# Reading a minibinder interface on a bacterial thiamine-binding domain protein

The target is a bacterial protein containing a thiamine-binding protein domain. The site runs across its strands, a helical stretch and nearby loops, and the binder is a 94-residue minibinder.

Target sequence: MSVIAELSIFPMDKGVSMSPYVARVVTVIKQSGLAYDFGPMGTTVEGDWDEVMQTVSACYKELEKDCDRIYLTLKVDSRKGRTNGLKGKTDSVAAKLEK

Starting binder: GVSLSVEVDPAGGGLYEVAVRIRFYRESPFEQQATTQAVKPQILRLIEDDPDADPNIDLSLRRSPDGLETEITLRLIAGRASAEAIRNYPFNLN

Folding the sequences together gives this model.
């Protein structure tokens, strides 16, 4: 069953320079090999449940290395029979814009 | 460029709806997410002792017709003291 998860994760014990932490999290997501969409409000990831949750866990553990307080939110949409959900939406928008 | 504004409206029952709006002009999605993620902990720290506050911050996005401006709105419910603290807070954007 395909899962699309909207992930937002950041440290609570750091100052306002958040770019390094965002970059570390996105690197973990890239290394998972899962389809993802990096957006201004957060990052979405697509895979089966175990793949997505393993990736979420890896994002948390990356920040746990040097952060004492972490805030994580996760919204999950799970559907039977869905594939390439993130790519399908992106391709449709791109096709409309290229005219 | 980046700018931020705060709107506070009564929501009934002594509660307030707080909208923190971040407007980006020609900024990348990376810079947009990094700035938004920098604002969230500042809000969360301001409300952490408020029993009336809902720490579930709702996010919405609007893009201008020309595609040059992106506005991210962070919305939450808070008590009066927290809403005023957010309204007057000198948010750091990077």
């Amino acid at each position: 069953m395909s899962v699309i998860a909207e992930l937002s994760i950041f440290p609570m014990d750091k100052g306002v320079s958040m770019s390094p932490y965002v970059a570390r999290v996105v690197t973990v997501i890239k290394q998972s090999g899962l389809a993802y969409d990096f957006g201004p409000m957060g990052t979405t990831v697509e895979g089966d449940w175990d793949e997505v949750m393993q990736t979420v866990s890896a994002c948390y553990k990356e920040l746990e290395k040097d952060c004492d307080r972490i805030y994580l939110t996760l919204k999950v949409d799970s559907r039977k029979g869905r594939t390439n959900g993130l790519k399908g939406k992106t391709d449709s928008v791109a096709a409309k814009l290229e005219k | 460029g980046v700018s931020l504004s705060v709107e506070v409206d009564p929501a009934g029952g002594g509660l307030y709806e707080v909208a923190v709006r971040i407007r980006f002009y020609r900024e990348s999605p990376f810079e947009q997410q990094a700035t938004t993620q920098a604002v969230k902990p500042q809000i969360l720290r301001l409300i952490e002792d408020d029993p009336d506050a809902d720490p579930n911050i709702d996010l919405s996005l609007r893009r201008s017709p020309d595609g040059l401006e992106t506005e991210i709105t962070l919305r939450l419910i808070a008590g009066r003291a927290s809403a005023e603290a957010i309204r007057n807070y000198p948010f750091n954007l990077n």

On the target, Phe10, Met12, Val22, Phe38, Pro40, Met41 and Tyr71 form a largely nonpolar surface, with Arg69 adding a positive charge. The binder meets it mainly through its first helix, supported by strands and loops. Every structure and binding effect here is computed, not measured. Each design makes one swap in the current lead, the best binder up to that point.

## The helix beside target Arg69 and Phe10

The predicted binding call for E48F is a large loss. Glu48, on the binder's first helix, forms a salt bridge with target Arg69. Phenylalanine cannot supply that charge, and the variant has no reliable placement on the target, suggesting that the charge pair helps anchor the helix. The starting binder remains the lead.

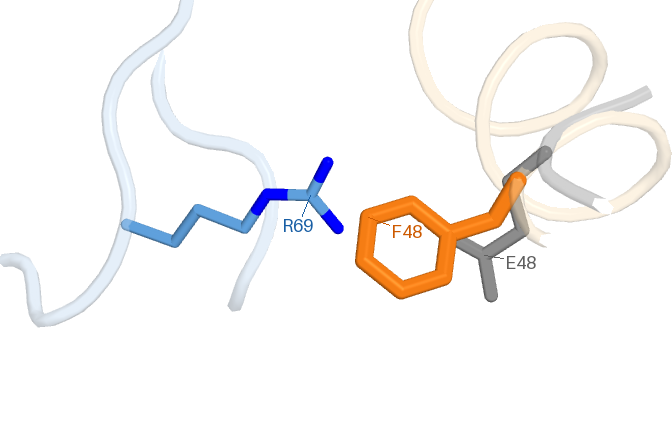
E48F beside target Arg69, with the old side chain in gray, the new one in orange and the target in blue. These views use one predicted model apiece and draw its polar contacts as dashes; the text follows the consensus of the predictions, so the two can differ.

Relative to the current lead, P41A is predicted to bind better. Binder Pro41 rests against target Phe10 and Met12, while alanine keeps only Phe10. Binder Ala34 gains target Met18, but binder Gln37 and Lys40 lose their hydrogen bonds to target Ser8, and Gln37 leaves target Val22. Those contacts hardly explain a gain; more plausibly, removing a proline lets the helix adopt better geometry. P41A is carried forward.

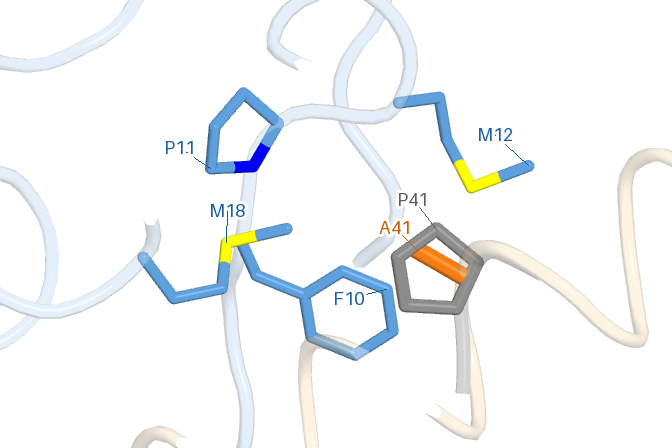
P41A with target Phe10, Pro11, Met12 and Met18.

## Around target Pro40 and Tyr71

What Q33M does to predicted binding is leave it about as is. Gln33, on the binder helix, lies against target Phe38, Pro40 and Gly42 and hydrogen-bonds to the backbone of Gly39 and Gly42. Methionine touches Phe38 and both glycines without those bonds. Binder Phe30, Ala34 and Ile72 also lose target Phe38, Met18 and Met41, respectively. Nonpolar burial may compensate, but the lead keeps Gln33.

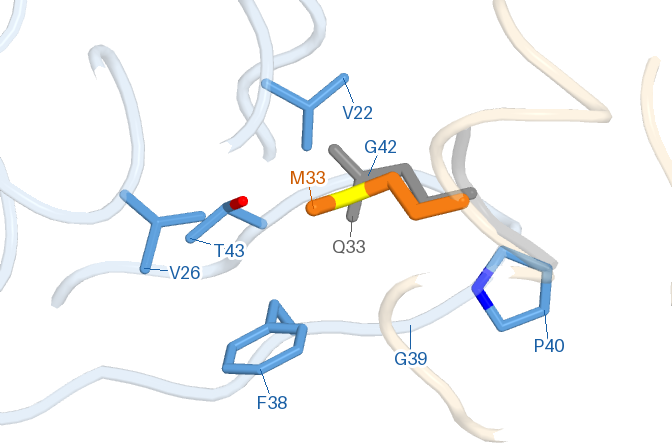
Q33M with target Phe38, Gly39, Pro40 and Gly42.

After R63A, the computed affinity is about the same. Arg63, on the binder's third strand, only grazes target Pro40, and alanine makes no lasting contact. There seems to be little to lose here, and the swap is not kept.

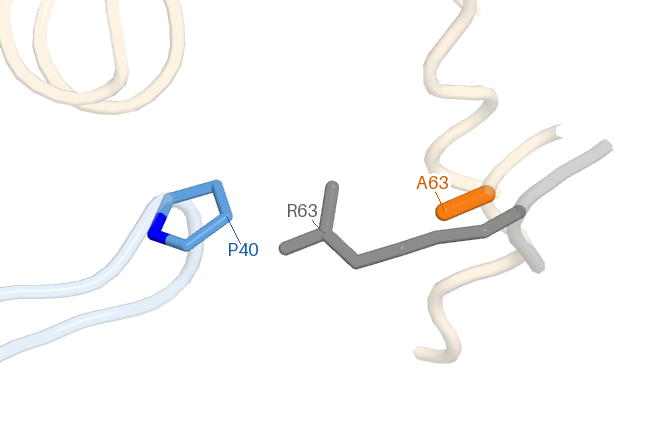
R63A near target Pro40.

Under L44E, the interface is expected to become much weaker. Leu44, on the binder helix, nestles among target Phe10, Met12 and Tyr71. With glutamate, no dependable bound arrangement emerges, probably because this greasy patch cannot repay the cost of stripping water from a charge. Leu44 stays.

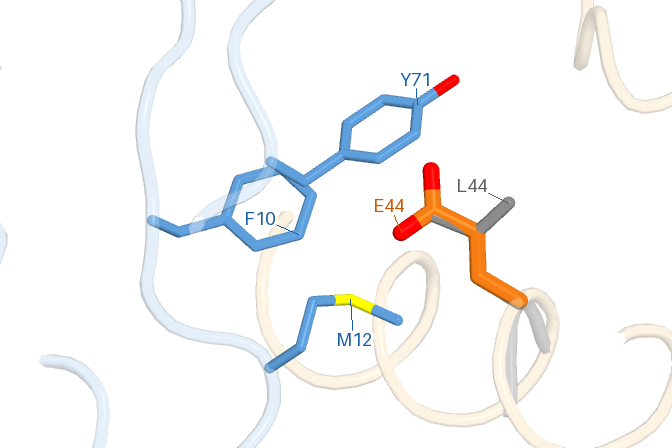
L44E laid onto the earlier design's pose, with target Phe10, Met12 and Tyr71.

Carrying Q33N, the binder forms a modelled interaction that roughly matches the current lead's. The shorter amide keeps target Phe38, Pro40 and the Gly39 backbone bond but loses Gly42. Binder Gln37 gains hydrogen bonds to target Ser8 and the Met41 backbone, while binder Pro29 and Ala34 lose target Phe38 and Met18, respectively. These changes may cancel out, and the lead is unchanged.

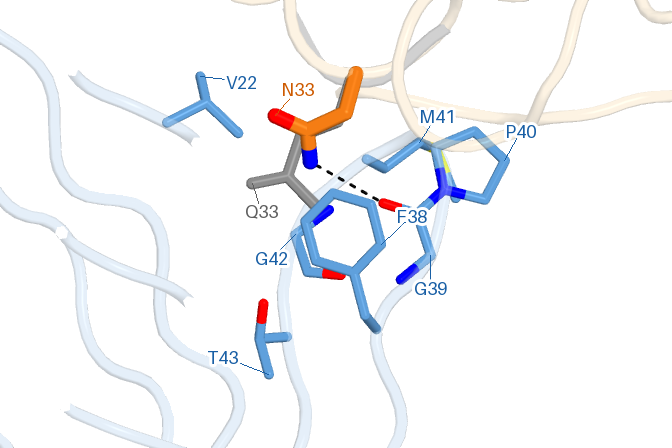
Q33N with target Phe38, Gly39, Pro40, Met41 and Gly42.

The computed binding call for I72F is a loss. On the binder's fourth strand, either side chain contacts target Pro40 and Met41, but with phenylalanine, binder Gln33 loses its bond to the target Gly42 backbone. The larger ring may disturb the fit around this target loop, and Ile72 is retained.

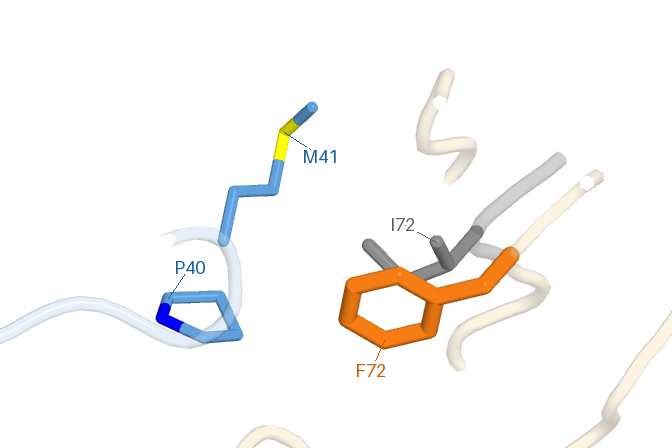
I72F against target Pro40 and Met41.

Relative to the current lead, L44W is predicted to bind far worse. Tryptophan keeps target Met12 and Tyr71 but loses Phe10, and a regained hydrogen bond from binder Lys40 to target Ser8 does not rescue it. Taken with L44E, this suggests that the position needs the right shape as well as nonpolar character. The lead keeps leucine.

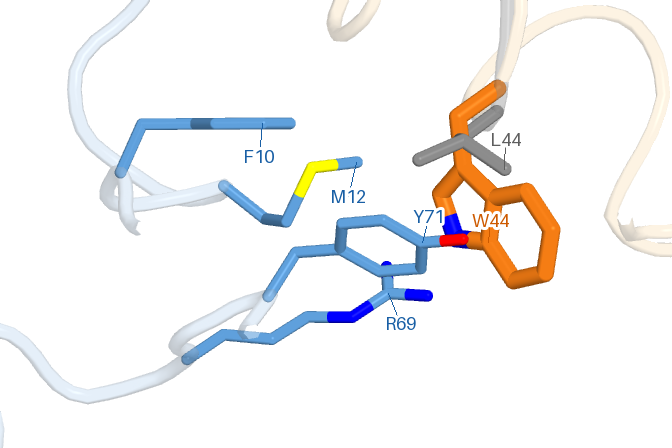
L44W with target Phe10, Met12, Arg69 and Tyr71.

R63Q leaves predicted binding essentially as is. Like alanine, glutamine gives up arginine's glancing touch on target Pro40 and finds no stable partner. Binder position 63 again looks peripheral, and the swap is set aside.

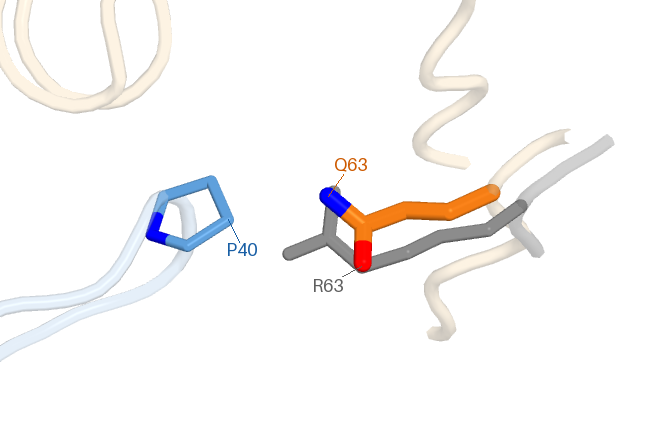
R63Q near target Pro40.

After Q33W, the predicted affinity is much lower. Tryptophan keeps glutamine's packing partners and adds target Val22, Val26 and Thr43, but loses the glycine backbone bonds. Binder Gln37 gains a bond to target Ser8, while binder Ala34 and Ile72 lose target Met18 and Met41, respectively. Since methionine gives up the same backbone bonds without a clear penalty, the rigid bulk of the ring is the likelier problem. Gln33 stays.

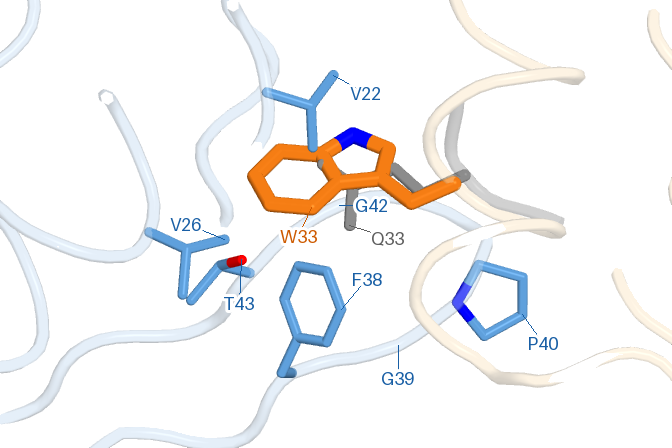
Q33W with target Val22, Val26, Phe38, Pro40, Gly42 and Thr43.

## Facing target Val16, Met18 and Ser19

Under A34K, the modelled interface becomes weaker. Ala34, on the binder helix, sits against target Met18 and Ser19, and lysine extends to Val22 as well. Binder Lys40 gains target Tyr71, but binder Leu44 loses target Phe10. A long, charged side chain may unsettle the helix here, and the swap is dropped.

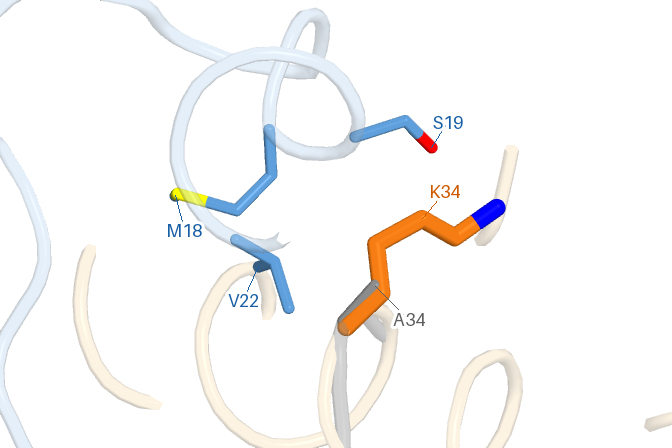
A34K with target Met18, Ser19 and Val22.

Carrying A38G, the binder is expected to hold the target about as well as the current lead does. Its helical Ala38 leans on target Val16, whereas glycine only brushes Val16 and Met18. Binder Gln37 picks up target Met18, perhaps offsetting the missing methyl group. The lead keeps Ala38.

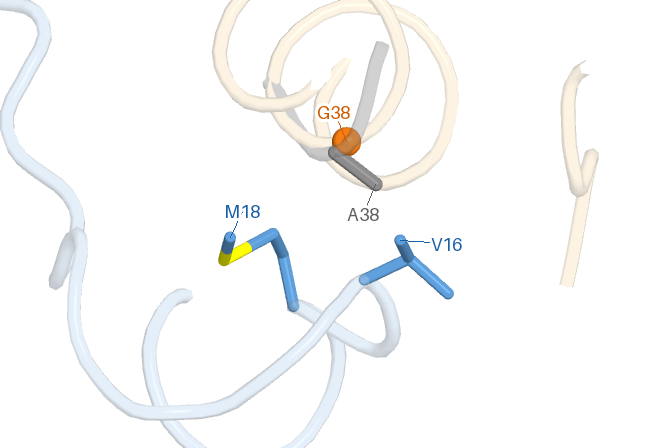
A38G with target Val16 and Met18.

The predicted call for A34M is a large loss of binding. Like lysine, methionine keeps target Met18 and Ser19 and reaches Val22, and this time binder Phe30 loses both Ser19 and Val22. Binder Pro29 shifts from target Phe38 to Gly39, while binder Gln37 gains a bond to target Ser8 and binder Lys40 meets target Tyr71. Methionine is uncharged, so crowding near Val22 is a plausible cause common to both swaps. Ala34 stays.

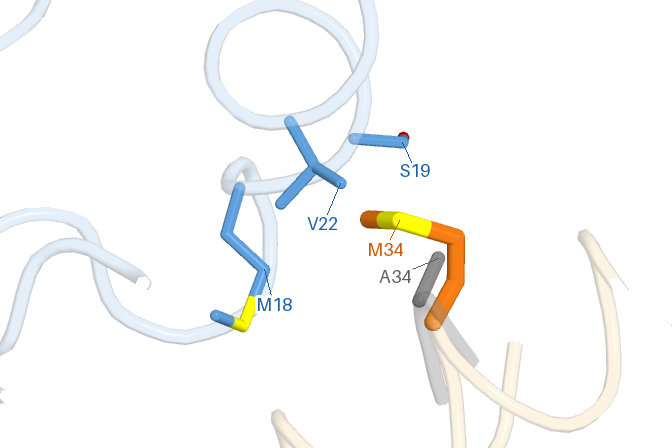
A34M with target Met18, Ser19 and Val22.

Relative to the current lead, Q37F is computed to bind better. In that lead, binder Gln37 touches only target Phe10, with no hydrogen bond across the interface. From the same helix position, phenylalanine contacts target Ser8, Phe10, Met18 and Met41. The ring appears to fill a mostly nonpolar space that the amide leaves underused. Q37F joins P41A in the lead.

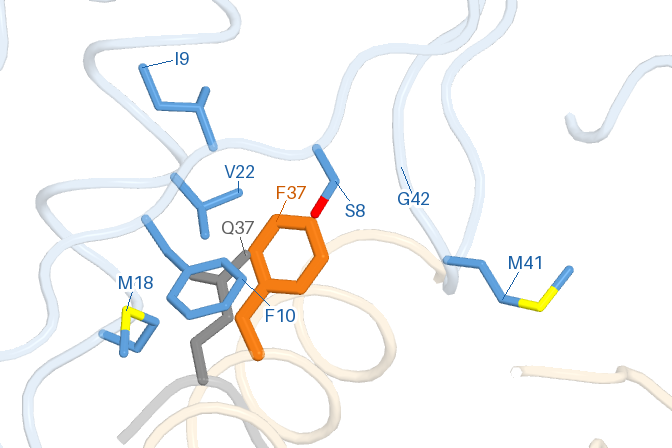
Q37F with target Ser8, Phe10, Met18, Val22 and Met41.

What N92V does to predicted binding is strengthen it. In this binder loop, both asparagine and valine meet target Val16, but valine is probably the better match for a nonpolar partner. Binder Gln42 also gains target Val16, binder Ala38 moves from target Met18 to Val16, and binder Phe37 reaches target Val22. N92V is carried forward.

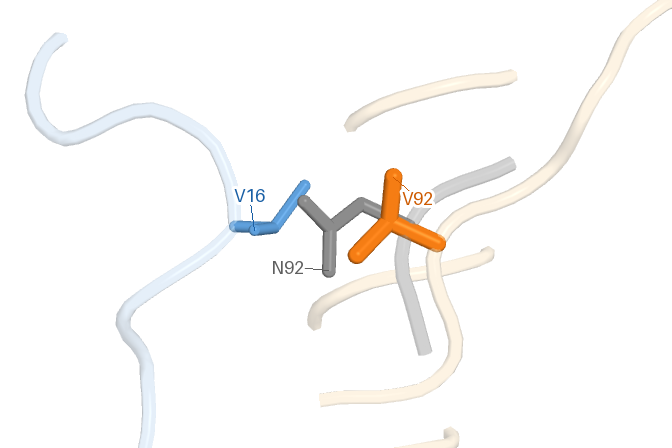
N92V against target Val16.

After A41I, the expected affinity is much lower. Isoleucine keeps alanine's contact with target Phe10 and adds Met18. Binder Thr36 gains a hydrogen bond to the target Pro40 backbone, but binder Leu44 loses target Phe10. The branched side chain may wedge the helix out of its preferred seat, and the lead keeps Ala41.

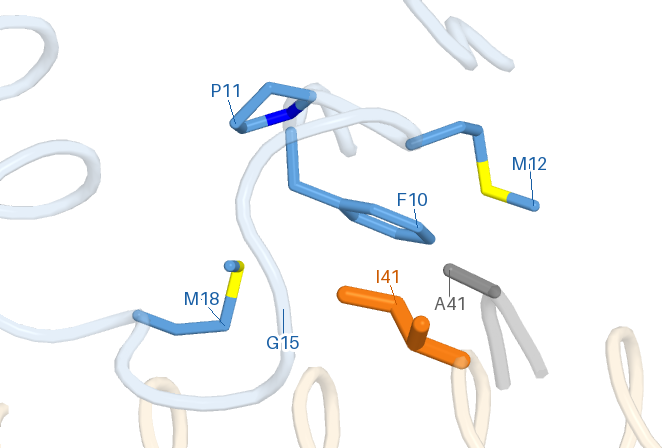
A41I with target Phe10, Pro11, Met12, Gly15 and Met18.

Under A34Q, the predicted interface becomes neither clearly stronger nor weaker. Glutamine keeps target Met18 and Ser19 and bonds to the Ser19 backbone, while binder Asn94 loses its own bond to that serine. Unlike lysine and methionine, it stays off target Val22, which may explain the tolerance, although those swaps belong to an earlier lead. A34Q is not kept.

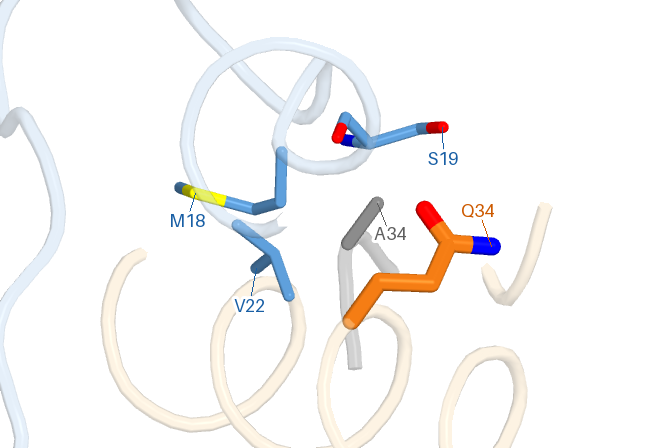
A34Q with target Met18, Ser19 and Val22.

## The interface as a whole

The best design carries P41A, Q37F and N92V. It is predicted to bind far better than the start, with a confidently modelled interface.

Final binder: GVSLSVEVDPAGGGLYEVAVRIRFYRESPFEQQATTFAVKAQILRLIEDDPDADPNIDLSLRRSPDGLETEITLRLIAGRASAEAIRNYPFVLN

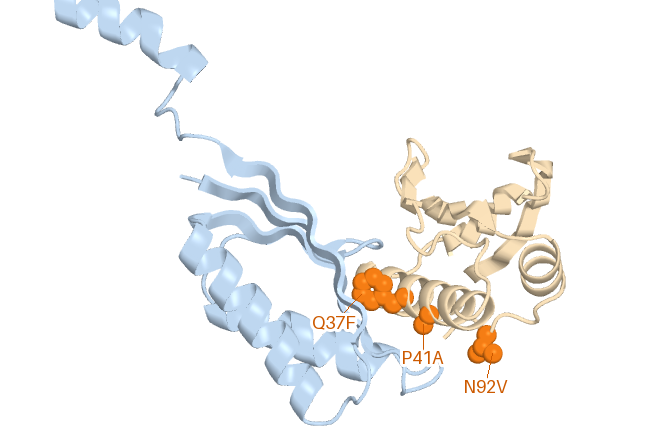
The final complex, with the target in pale blue, the binder in pale orange and the side chains that differ from the start as orange spheres.

The predictions favor a binder helix with closely fitted nonpolar side chains around target Phe10: an aromatic ring at binder position 37, a small alanine at 41 and leucine at 44. They also favor binder Glu48 opposite target Arg69, binder Val92 on target Val16, and binder Ile72, alongside Leu61, against target Pro40 and Met41. Binder Phe30 covers target Val22 and Phe38, though no swap tests it directly.

Elsewhere on the binder, position 33 accepts glutamine, asparagine or methionine, 34 accepts alanine or glutamine, 38 tolerates glycine, and 63 seems to matter little. The predictions disfavor phenylalanine at 48 or 72, tryptophan at 33 or 44, glutamate at 44, proline or isoleucine at 41, and lysine or methionine at 34. Touching more of the target is not enough in these models: added bulk seems to pay only where there is room for it, as at binder position 37.